Engineer: The target is a DUF1064 domain-containing protein from Planctomycetia.

Target sequence: MNATEKRFEQNVLWTLKAAGEVKSWRYEAVKFRLANNTFYTPDFMVNRADGLVEFVDVKGSGGWEQHTRIKIKVCAEQYPEFVFAGYTEARGSRNRGEFNREEF

Starting binder: MSEEKKKLVKELRKAIEKGKEELKKDPSRRGKPVPEEVEIEDDNGEPITLRYLSRYGNPKVEVDENGDVVVTPALPIEAIR

Backbone model:
Amino acid sequence: MNATEKRFEQNVLWTLKAAGEVKSWRYEAVKFRLANNTFYTPDFMVNRADGLVEFVDVKGSGGWEQHTRIKIKVCAEQYPEFVFAGYTEARGSRNRGEFNREEF
Amino acid sequence: MSEEKKKLVKELRKAIEKGKEELKKDPSRRGKPVPEEVEIEDDNGEPITLRYLSRYGNPKVEVDENGDVVVTPALPIEAIR
Repeated sequence: MNATEKRFEQNVLWTLKAAGEVKSWRYEAVKFRLANNTFYTPDFMVNRADGLVEFVDVKGSGGWEQHTRIKIKVCAEQYPEFVFAGYTEARGSRNRGEFNREEF
Repeated sequence: MSEEKKKLVKELRKAIEKGKEELKKDPSRRGKPVPEEVEIEDDNGEPITLRYLSRYGNPKVEVDENGDVVVTPALPIEAIR
């Protein structure tokens, strides 16, 4: 788990758990098959209080590569039973540890 | 297969059933369609094209030969090189 993912876990997931919006999570627990030899592994599997499971990919302020974003979009279309979201850390050292959510 | 992996598989299958029930209540939660063909990189970094992405529901949850928990679509995704 890299430093950005550690900040996300501490600042977002634990905060949401304390607020009663998230029940639990797992790190890199599940991979999605996209093709015979092609997979996508979300950073987190998040058990939401509403009973839905949300798969989260976390990135620094530099953004996702185009190929990674496309993989997440493919998963969101293939698996509408789950929620897929990405969190981007805010730019600048003063905003370190703040994240913006995008749902796919 | 470990007890932890067995618990995760059960957890995922239950979550799939919950997600289906919520889709029935609010179909607008369905993701936006992707193009009929999309180019991605495989796990070796080589380009492949995926064709005819399908959302017929009922994804499968399995543990593979490496012990990884894998979610697979109900119908195979076609890859073109």

All structures and binding effects discussed here are computed predictions, not experimental findings.

Does L12I/R55K weaken the starting binder's interaction with the target?

Analyst: No, the predicted interaction is essentially unaffected. In the binder's helix, Ile12 keeps leucine's contacts with target Val30 and Met45 but misses Phe82. Binder Lys55 forms a salt bridge with target Glu77, where arginine lay against Glu77 and Gln78. The changes may offset each other, and the starting design remains our reference.

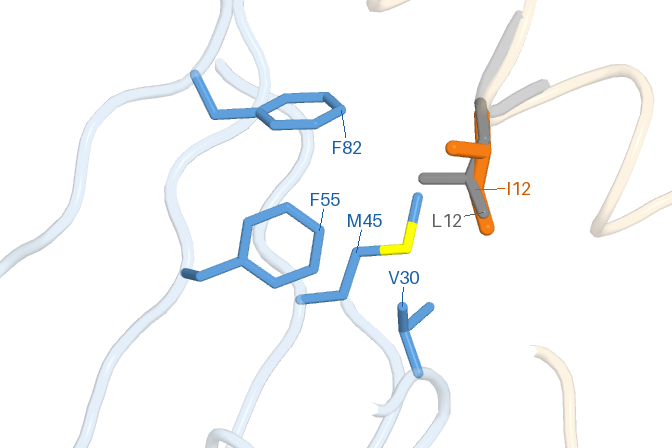
L12I, with the old side chain in gray, the new one in orange, and target Val30, Met45, Phe55 and Phe82 in blue. Dashes in these pictures mark polar contacts in a single prediction; a bond that most other predictions lack is treated as absent in the text.

Engineer: Does K20E/L75G make this a better or a worse binder?

Analyst: Neither; it stays comparable in the model. Binder position 20 still rests against target Glu81, although glutamate brings two negative charges together. Loop position 75 has no lasting target contact as either leucine or glycine.

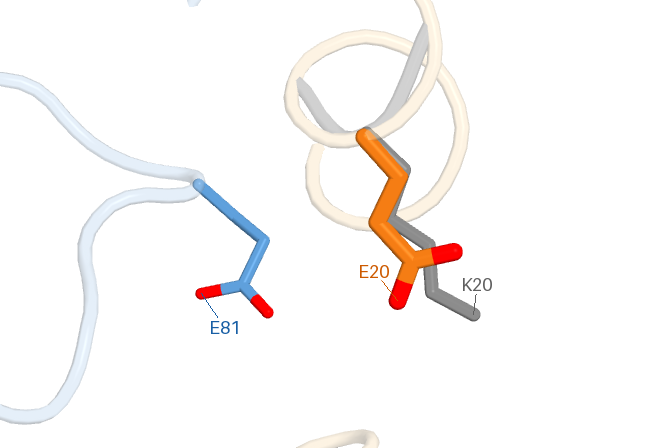
K20E beside target Glu81.

Engineer: In what direction, if any, would K18N/L50F move binding?

Analyst: Predicted binding stays put. Binder Phe50 sits against target Leu34, Ala35 and Val74, which leucine only grazed, and Asn18 replaces packing against target Gly51 with a hydrogen bond to its backbone. However, binder Leu12 and Leu23 lose target Phe82 and Glu81, respectively, possibly cancelling any benefit.

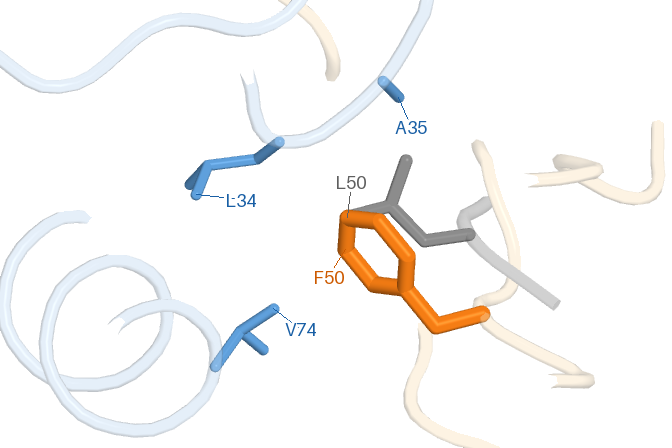
L50F with target Leu34, Ala35 and Val74.

Engineer: Does the binder bind the target better with I16Q/I40D/L53H?

Analyst: No, it is predicted to bind worse. Binder Ile40 lies against Ile70 and Lys71 in a target helix; aspartate gives up both and only skims Thr38. Binder Gln16 adds a hydrogen bond to target Glu81, and His53 a backbone hydrogen bond to target Gln78. Lost nonpolar packing at position 40 is a plausible cause, though that mutation isn't isolated.

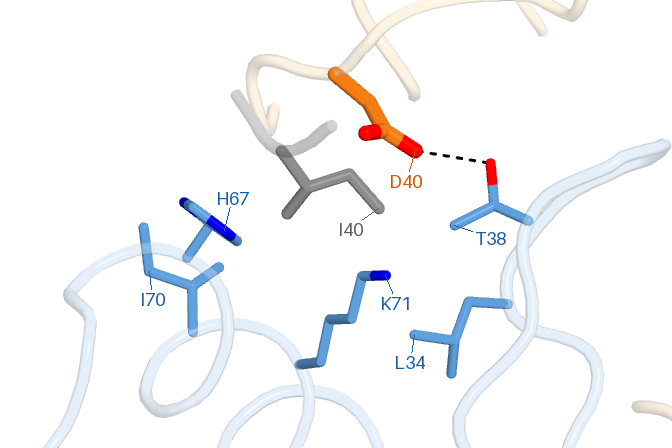
I40D with target Leu34, Thr38, His67, Ile70 and Lys71.

Engineer: Weaker or stronger: the binder with G19M/E36R/D68E?

Analyst: Stronger, by prediction, so this candidate becomes the reference. Binder Met19 reaches target Leu52 and Glu81, which glycine scarcely met. Binder Arg36 forms a salt bridge with target Glu77, where glutamate had no stable partner, and Glu68 preserves aspartate's bridge to target Lys31. Filling space and complementing a charge could both contribute.

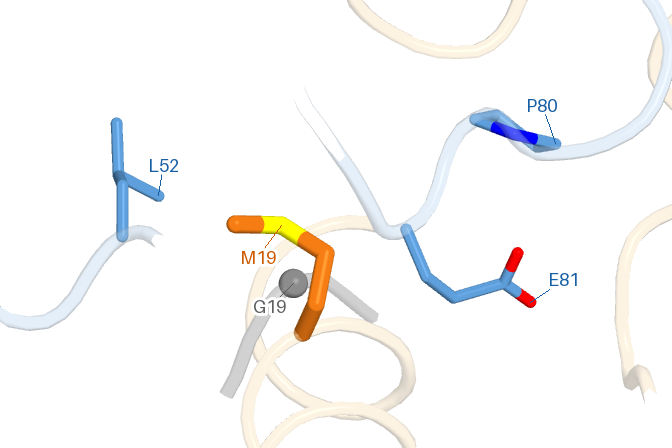
G19M with target Leu52, Pro80 and Glu81.

Engineer: Does D43R/G57Y weaken the interaction relative to that reference?

Analyst: Yes, the modelled interaction weakens greatly. Binder Asp43 touches target Thr38, hydrogen-bonds to the Phe39 backbone and pairs with Lys71. Arginine keeps none of this, perhaps because it is long and shares lysine's charge. Nearby binder Glu41 loses contacts too. Binder Tyr57 gains a backbone hydrogen bond to target Glu81 that glycine lacked, but may still share the blame.

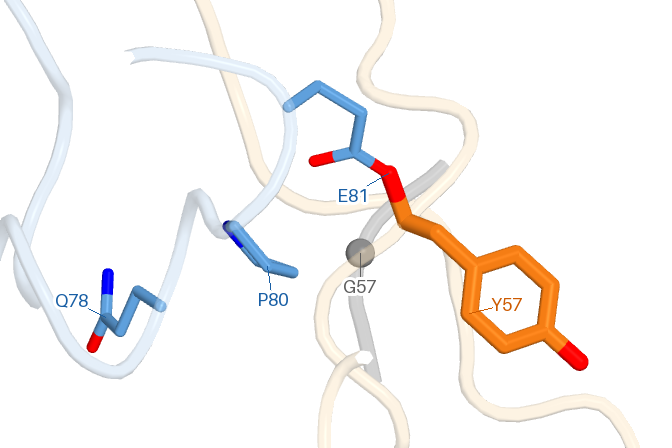
G57Y with target Gln78, Pro80 and Glu81.

Engineer: Is the binder better or worse with L23Q/I40M/L53Q?

Analyst: Neither; the prediction is comparable. Binder Met40 settles against target Ile70 and Lys71, where isoleucine sits loosely in this reference, but neighbouring Glu41 loses contacts with target His67 and Lys71. The binder's new glutamines, like the leucines they replace, have little or no hold on the target.

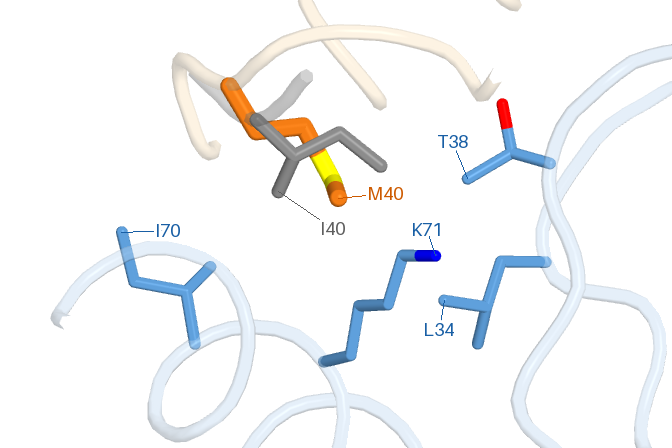
I40M with target Leu34, Thr38, Ile70 and Lys71.

Engineer: Which way, if at all, would G57N/V71D move binding?

Analyst: Sharply downward in the prediction, and the binder docks differently. Binder Val71 pairs its backbone with target Lys31 and Arg33 while its side chain meets Phe32 and Tyr79. Aspartate holds none of these, probably because a charge is costly to bury against aromatic rings. Binder Asn57, like glycine, only brushes target Pro80.

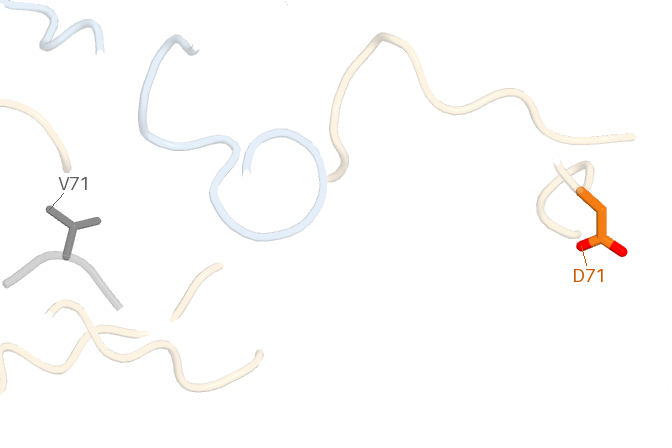
V71D, with the old binder laid onto the new pose and no target residue near enough to draw.

Engineer: Does the binder bind better with R36Y/D43L/V70T?

Analyst: No, far worse in the model. No reliable bound arrangement emerges, so the new contacts are unknown. The mutations remove the charges that pair with target Glu77 and Lys71, and add a hydroxyl where binder Val70 meets target Lys31 and Phe39. Losing the salt bridges is a reasonable suspect.

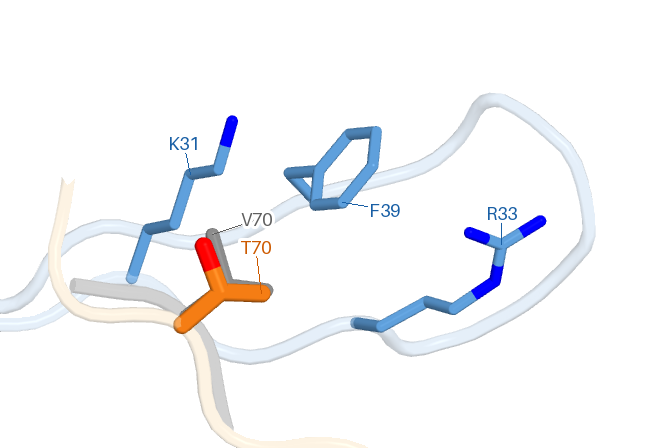
V70T with target Lys31, Arg33 and Phe39.

Engineer: Weaker or stronger with K20R/P73S?

Analyst: Neither, as predicted. Binder Arg20 makes a salt bridge with target Glu81, which lysine hardly reached. Binder Ser73 keeps proline's contact with target Tyr79 and adds a backbone hydrogen bond, but binder Val71 loses its own bond and packing there. That looks like an exchange of contacts.

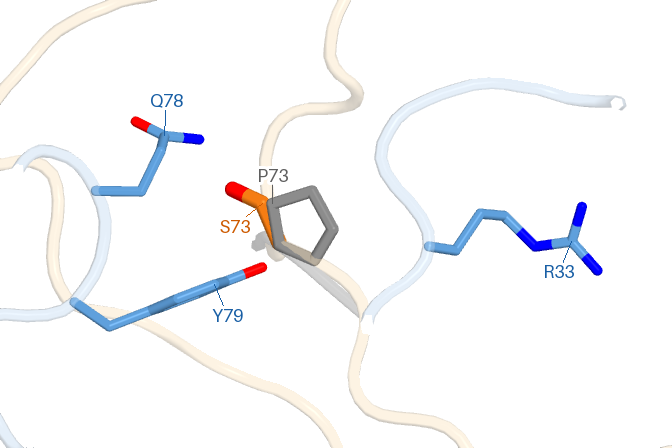
P73S with target Arg33, Gln78 and Tyr79.

Engineer: Does Y52E/V71I weaken the interaction?

Analyst: Yes, the predicted loss is large. Binder Tyr52 covers target Val74 and Gln78 and hydrogen-bonds to Glu77; glutamate does neither, and binder Arg36 also loses its bridge to Glu77. Binder Ile71 retains valine's contacts and adds target Val30 and Phe82, although the binder's helix lets go of Val30. Replacing a ring with an acid near Glu77 seems the likelier cause.

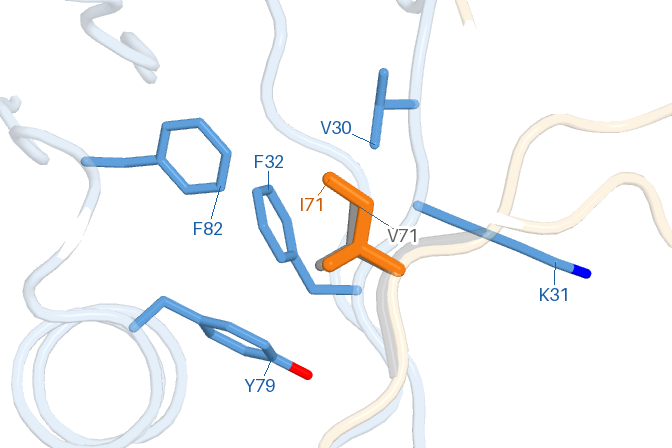
V71I with target Val30, Lys31, Phe32, Tyr79 and Phe82.

Engineer: Does Y56N/L75R give a better or a worse binder?

Analyst: A better one in the model, and it becomes the reference. Binder Asn56 lies against target Gln78, where tyrosine had no lasting contact, and neighbouring Gly57 now pairs its backbone with that same residue. The smaller side chain may let the loop settle closer. Binder position 75 still has no stable partner, so contacts don't explain any contribution from arginine.

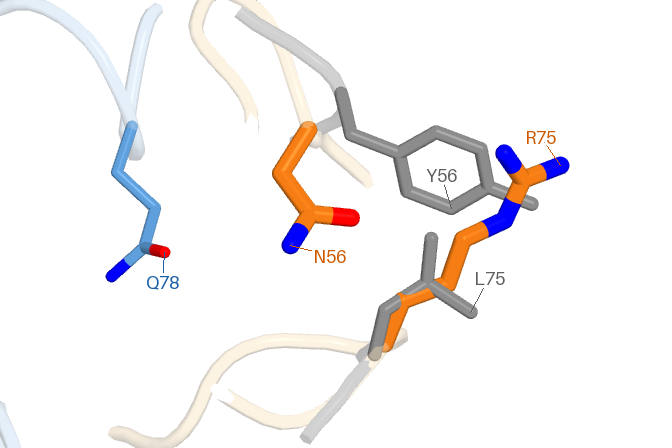
Y56N/L75R with target Gln78.

Engineer: In what direction, if any, would E22A/G57P move binding?

Analyst: Upward, by prediction, making this the new reference. The contacts explain it poorly. Binder Ala22 drops a faint contact with target Leu52, and Pro57 gives up glycine's backbone bond to target Gln78 while only grazing Pro80 and Glu81. Binder Leu23 and Arg36 do gain packing against target Glu81 and Glu77, respectively. Proline might stiffen the loop, and alanine might stabilize the helix.

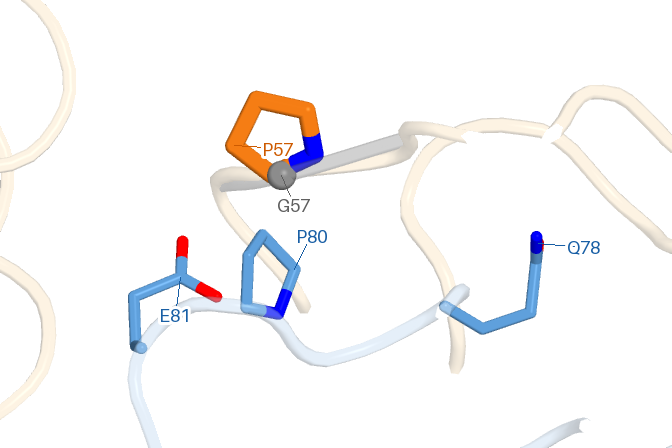
G57P with target Gln78, Pro80 and Glu81.

Engineer: Does the binder bind better with I16W/L23N?

Analyst: No, it is expected to bind far worse. Binder Trp16 keeps isoleucine's contact with target Glu81 but loses Phe82. Binder Asn23 only skims target Pro80, where leucine lay against Pro80 and Glu81. Some contacts with target Tyr79 also disappear. This surface may suit moderately sized aliphatic side chains better than a bulky ring or short amide.

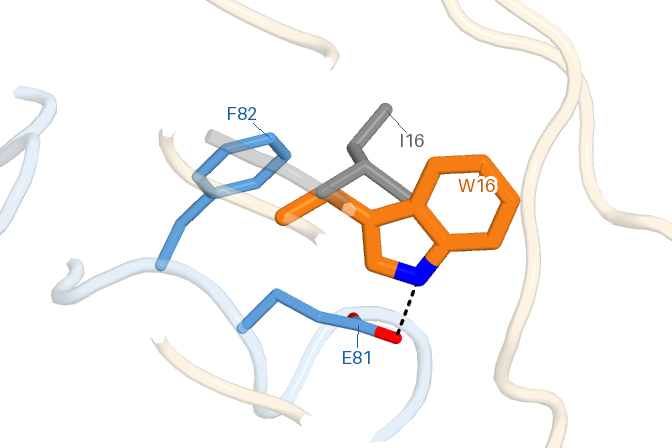
I16W with target Glu81 and Phe82.

Engineer: Weaker or stronger with I16R/D43V/L50K?

Analyst: Much weaker in the prediction, with no dependable placement of the binder. Valine cannot reproduce binder Asp43's salt bridge to target Lys71 or offer a side-chain hydrogen bond. The other mutations put charges near target Phe82 and near Leu34, Ala35 and Val74, all nonpolar. Any of the three could contribute.

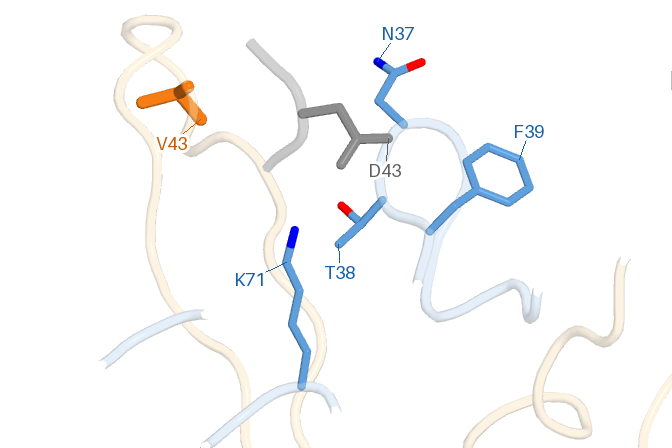
D43V, with the variant laid onto the earlier design's pose beside target Asn37, Thr38, Phe39 and Lys71.

Engineer: Does L23K/R29W/R36E weaken the interaction?

Analyst: Yes, severely in the model. Binder Glu36 loses arginine's packing and salt bridge with target Glu77, and Lys23 gives up most of leucine's contact with target Pro80 and Glu81. Hydrogen bonds to target Gln78 go too. Binder Trp29 meets target Pro80 more fully than arginine did, apparently without compensating.

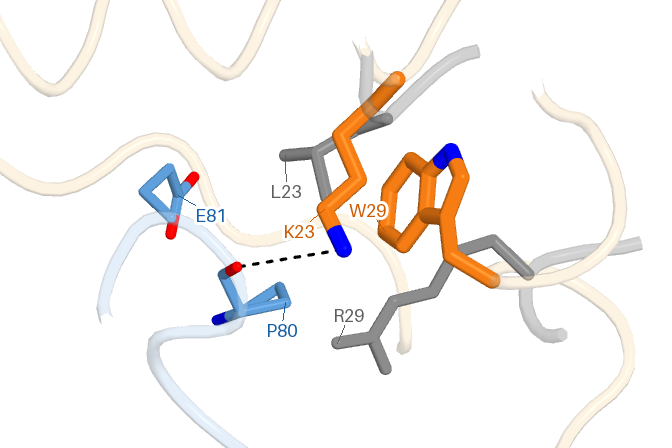
L23K/R29W with target Pro80 and Glu81.

Engineer: Would E4D/D64E make the binder better or worse?

Analyst: Neither; predicted binding stays comparable. Binder Asp4 forms a salt bridge with target Arg26, which glutamate only brushed, while position 64 switches its bridge from target Lys31 to Arg33. These basic surroundings seem to accept either acid.

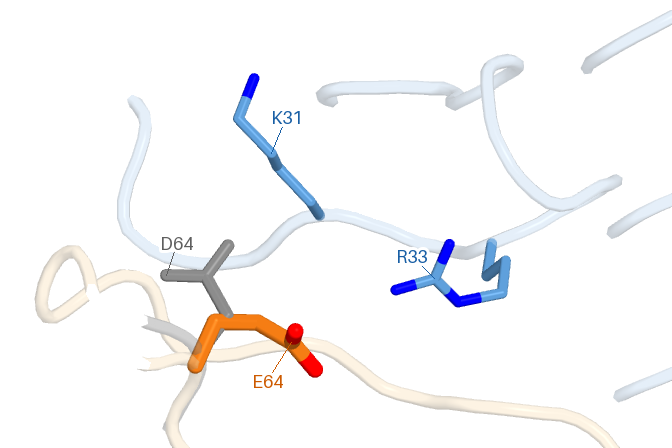
D64E with target Lys31 and Arg33.

Engineer: Which way, if at all, would S54D/V70T move binding?

Analyst: It stays put in the model. Binder Asp54, like serine, hardly engages target Glu77 and Gln78. Binder Thr70, similar in shape to valine, keeps the contact with target Lys31. This tolerance suggests that the large loss with R36Y/D43L/V70T comes mainly from its other mutations.

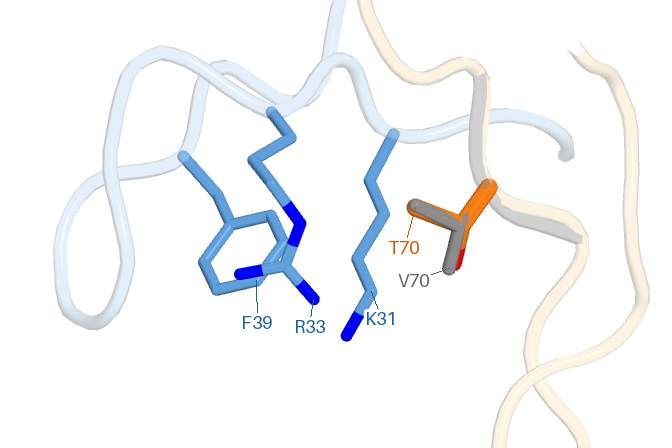
V70T beside target Lys31, Arg33 and Phe39.

Engineer: Does the binder bind better with R36H/L53M/P57K?

Analyst: No, worse by prediction. Binder His36 still touches target Glu77 but lacks arginine's salt bridge. Binder Met53 keeps the backbone bond to target Gln78, and Lys57 lies more fully against target Pro80 than proline did. The missing charge pair may be responsible, as may a more flexible loop.

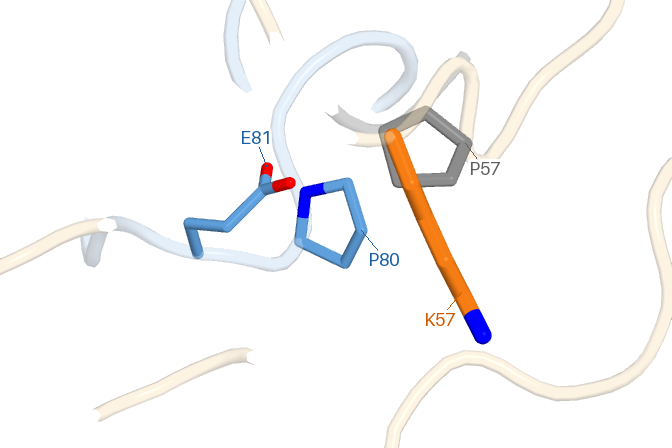
P57K with target Pro80 and Glu81.

Engineer: Which design comes out best overall?

Analyst: The one carrying G19M/E22A/E36R/Y56N/G57P/D68E/L75R. Its predicted binding is far better than the starting design's, and its interface is modelled with confidence.

Final binder: MSEEKKKLVKELRKAIEKMKEALKKDPSRRGKPVPREVEIEDDNGEPITLRYLSRNPNPKVEVDENGEVVVTPARPIEAIR

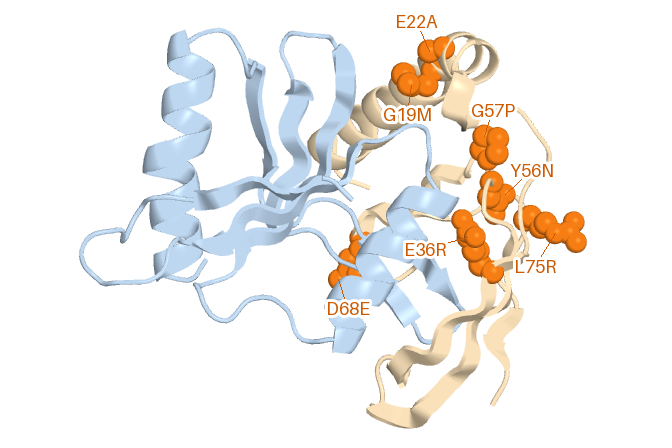
The final complex, with the target in pale blue, the binder in pale orange and side chains that differ from the start as orange spheres.

Engineer: What does this target want from a binder?

Analyst: The predictions favor nonpolar packing supported by well-placed charges, though every candidate combines mutations, so individual roles are inferred. The binder's Val69 and Val71 pair their backbones with the target strand at Lys31 and Arg33, and position 71 suits a nonpolar side chain against target Phe32 and Tyr79. Along the binder's helix, Leu8, Leu12, Ile16, Met19 and Leu23 cover a target surface that includes Val30, Met45, Leu52 and Pro80 through Phe82.

Facing the target helix, the favored binder has aspartate at 43 for target Lys71 and the Phe39 backbone, arginine at 36 for target Glu77, and tyrosine at 52 over target Val74 and Gln78. Isoleucine or methionine suits binder position 40, and Asn56 and Pro57 in the loop each accompany a predicted gain.

The predictions argue against acids at binder positions 36, 40, 52 and 71, against replacing Asp43, and against combining a bulky ring at 16 with a short polar residue at 23. Extra salt bridges from binder positions 4 and 20 bring no evident predicted benefit.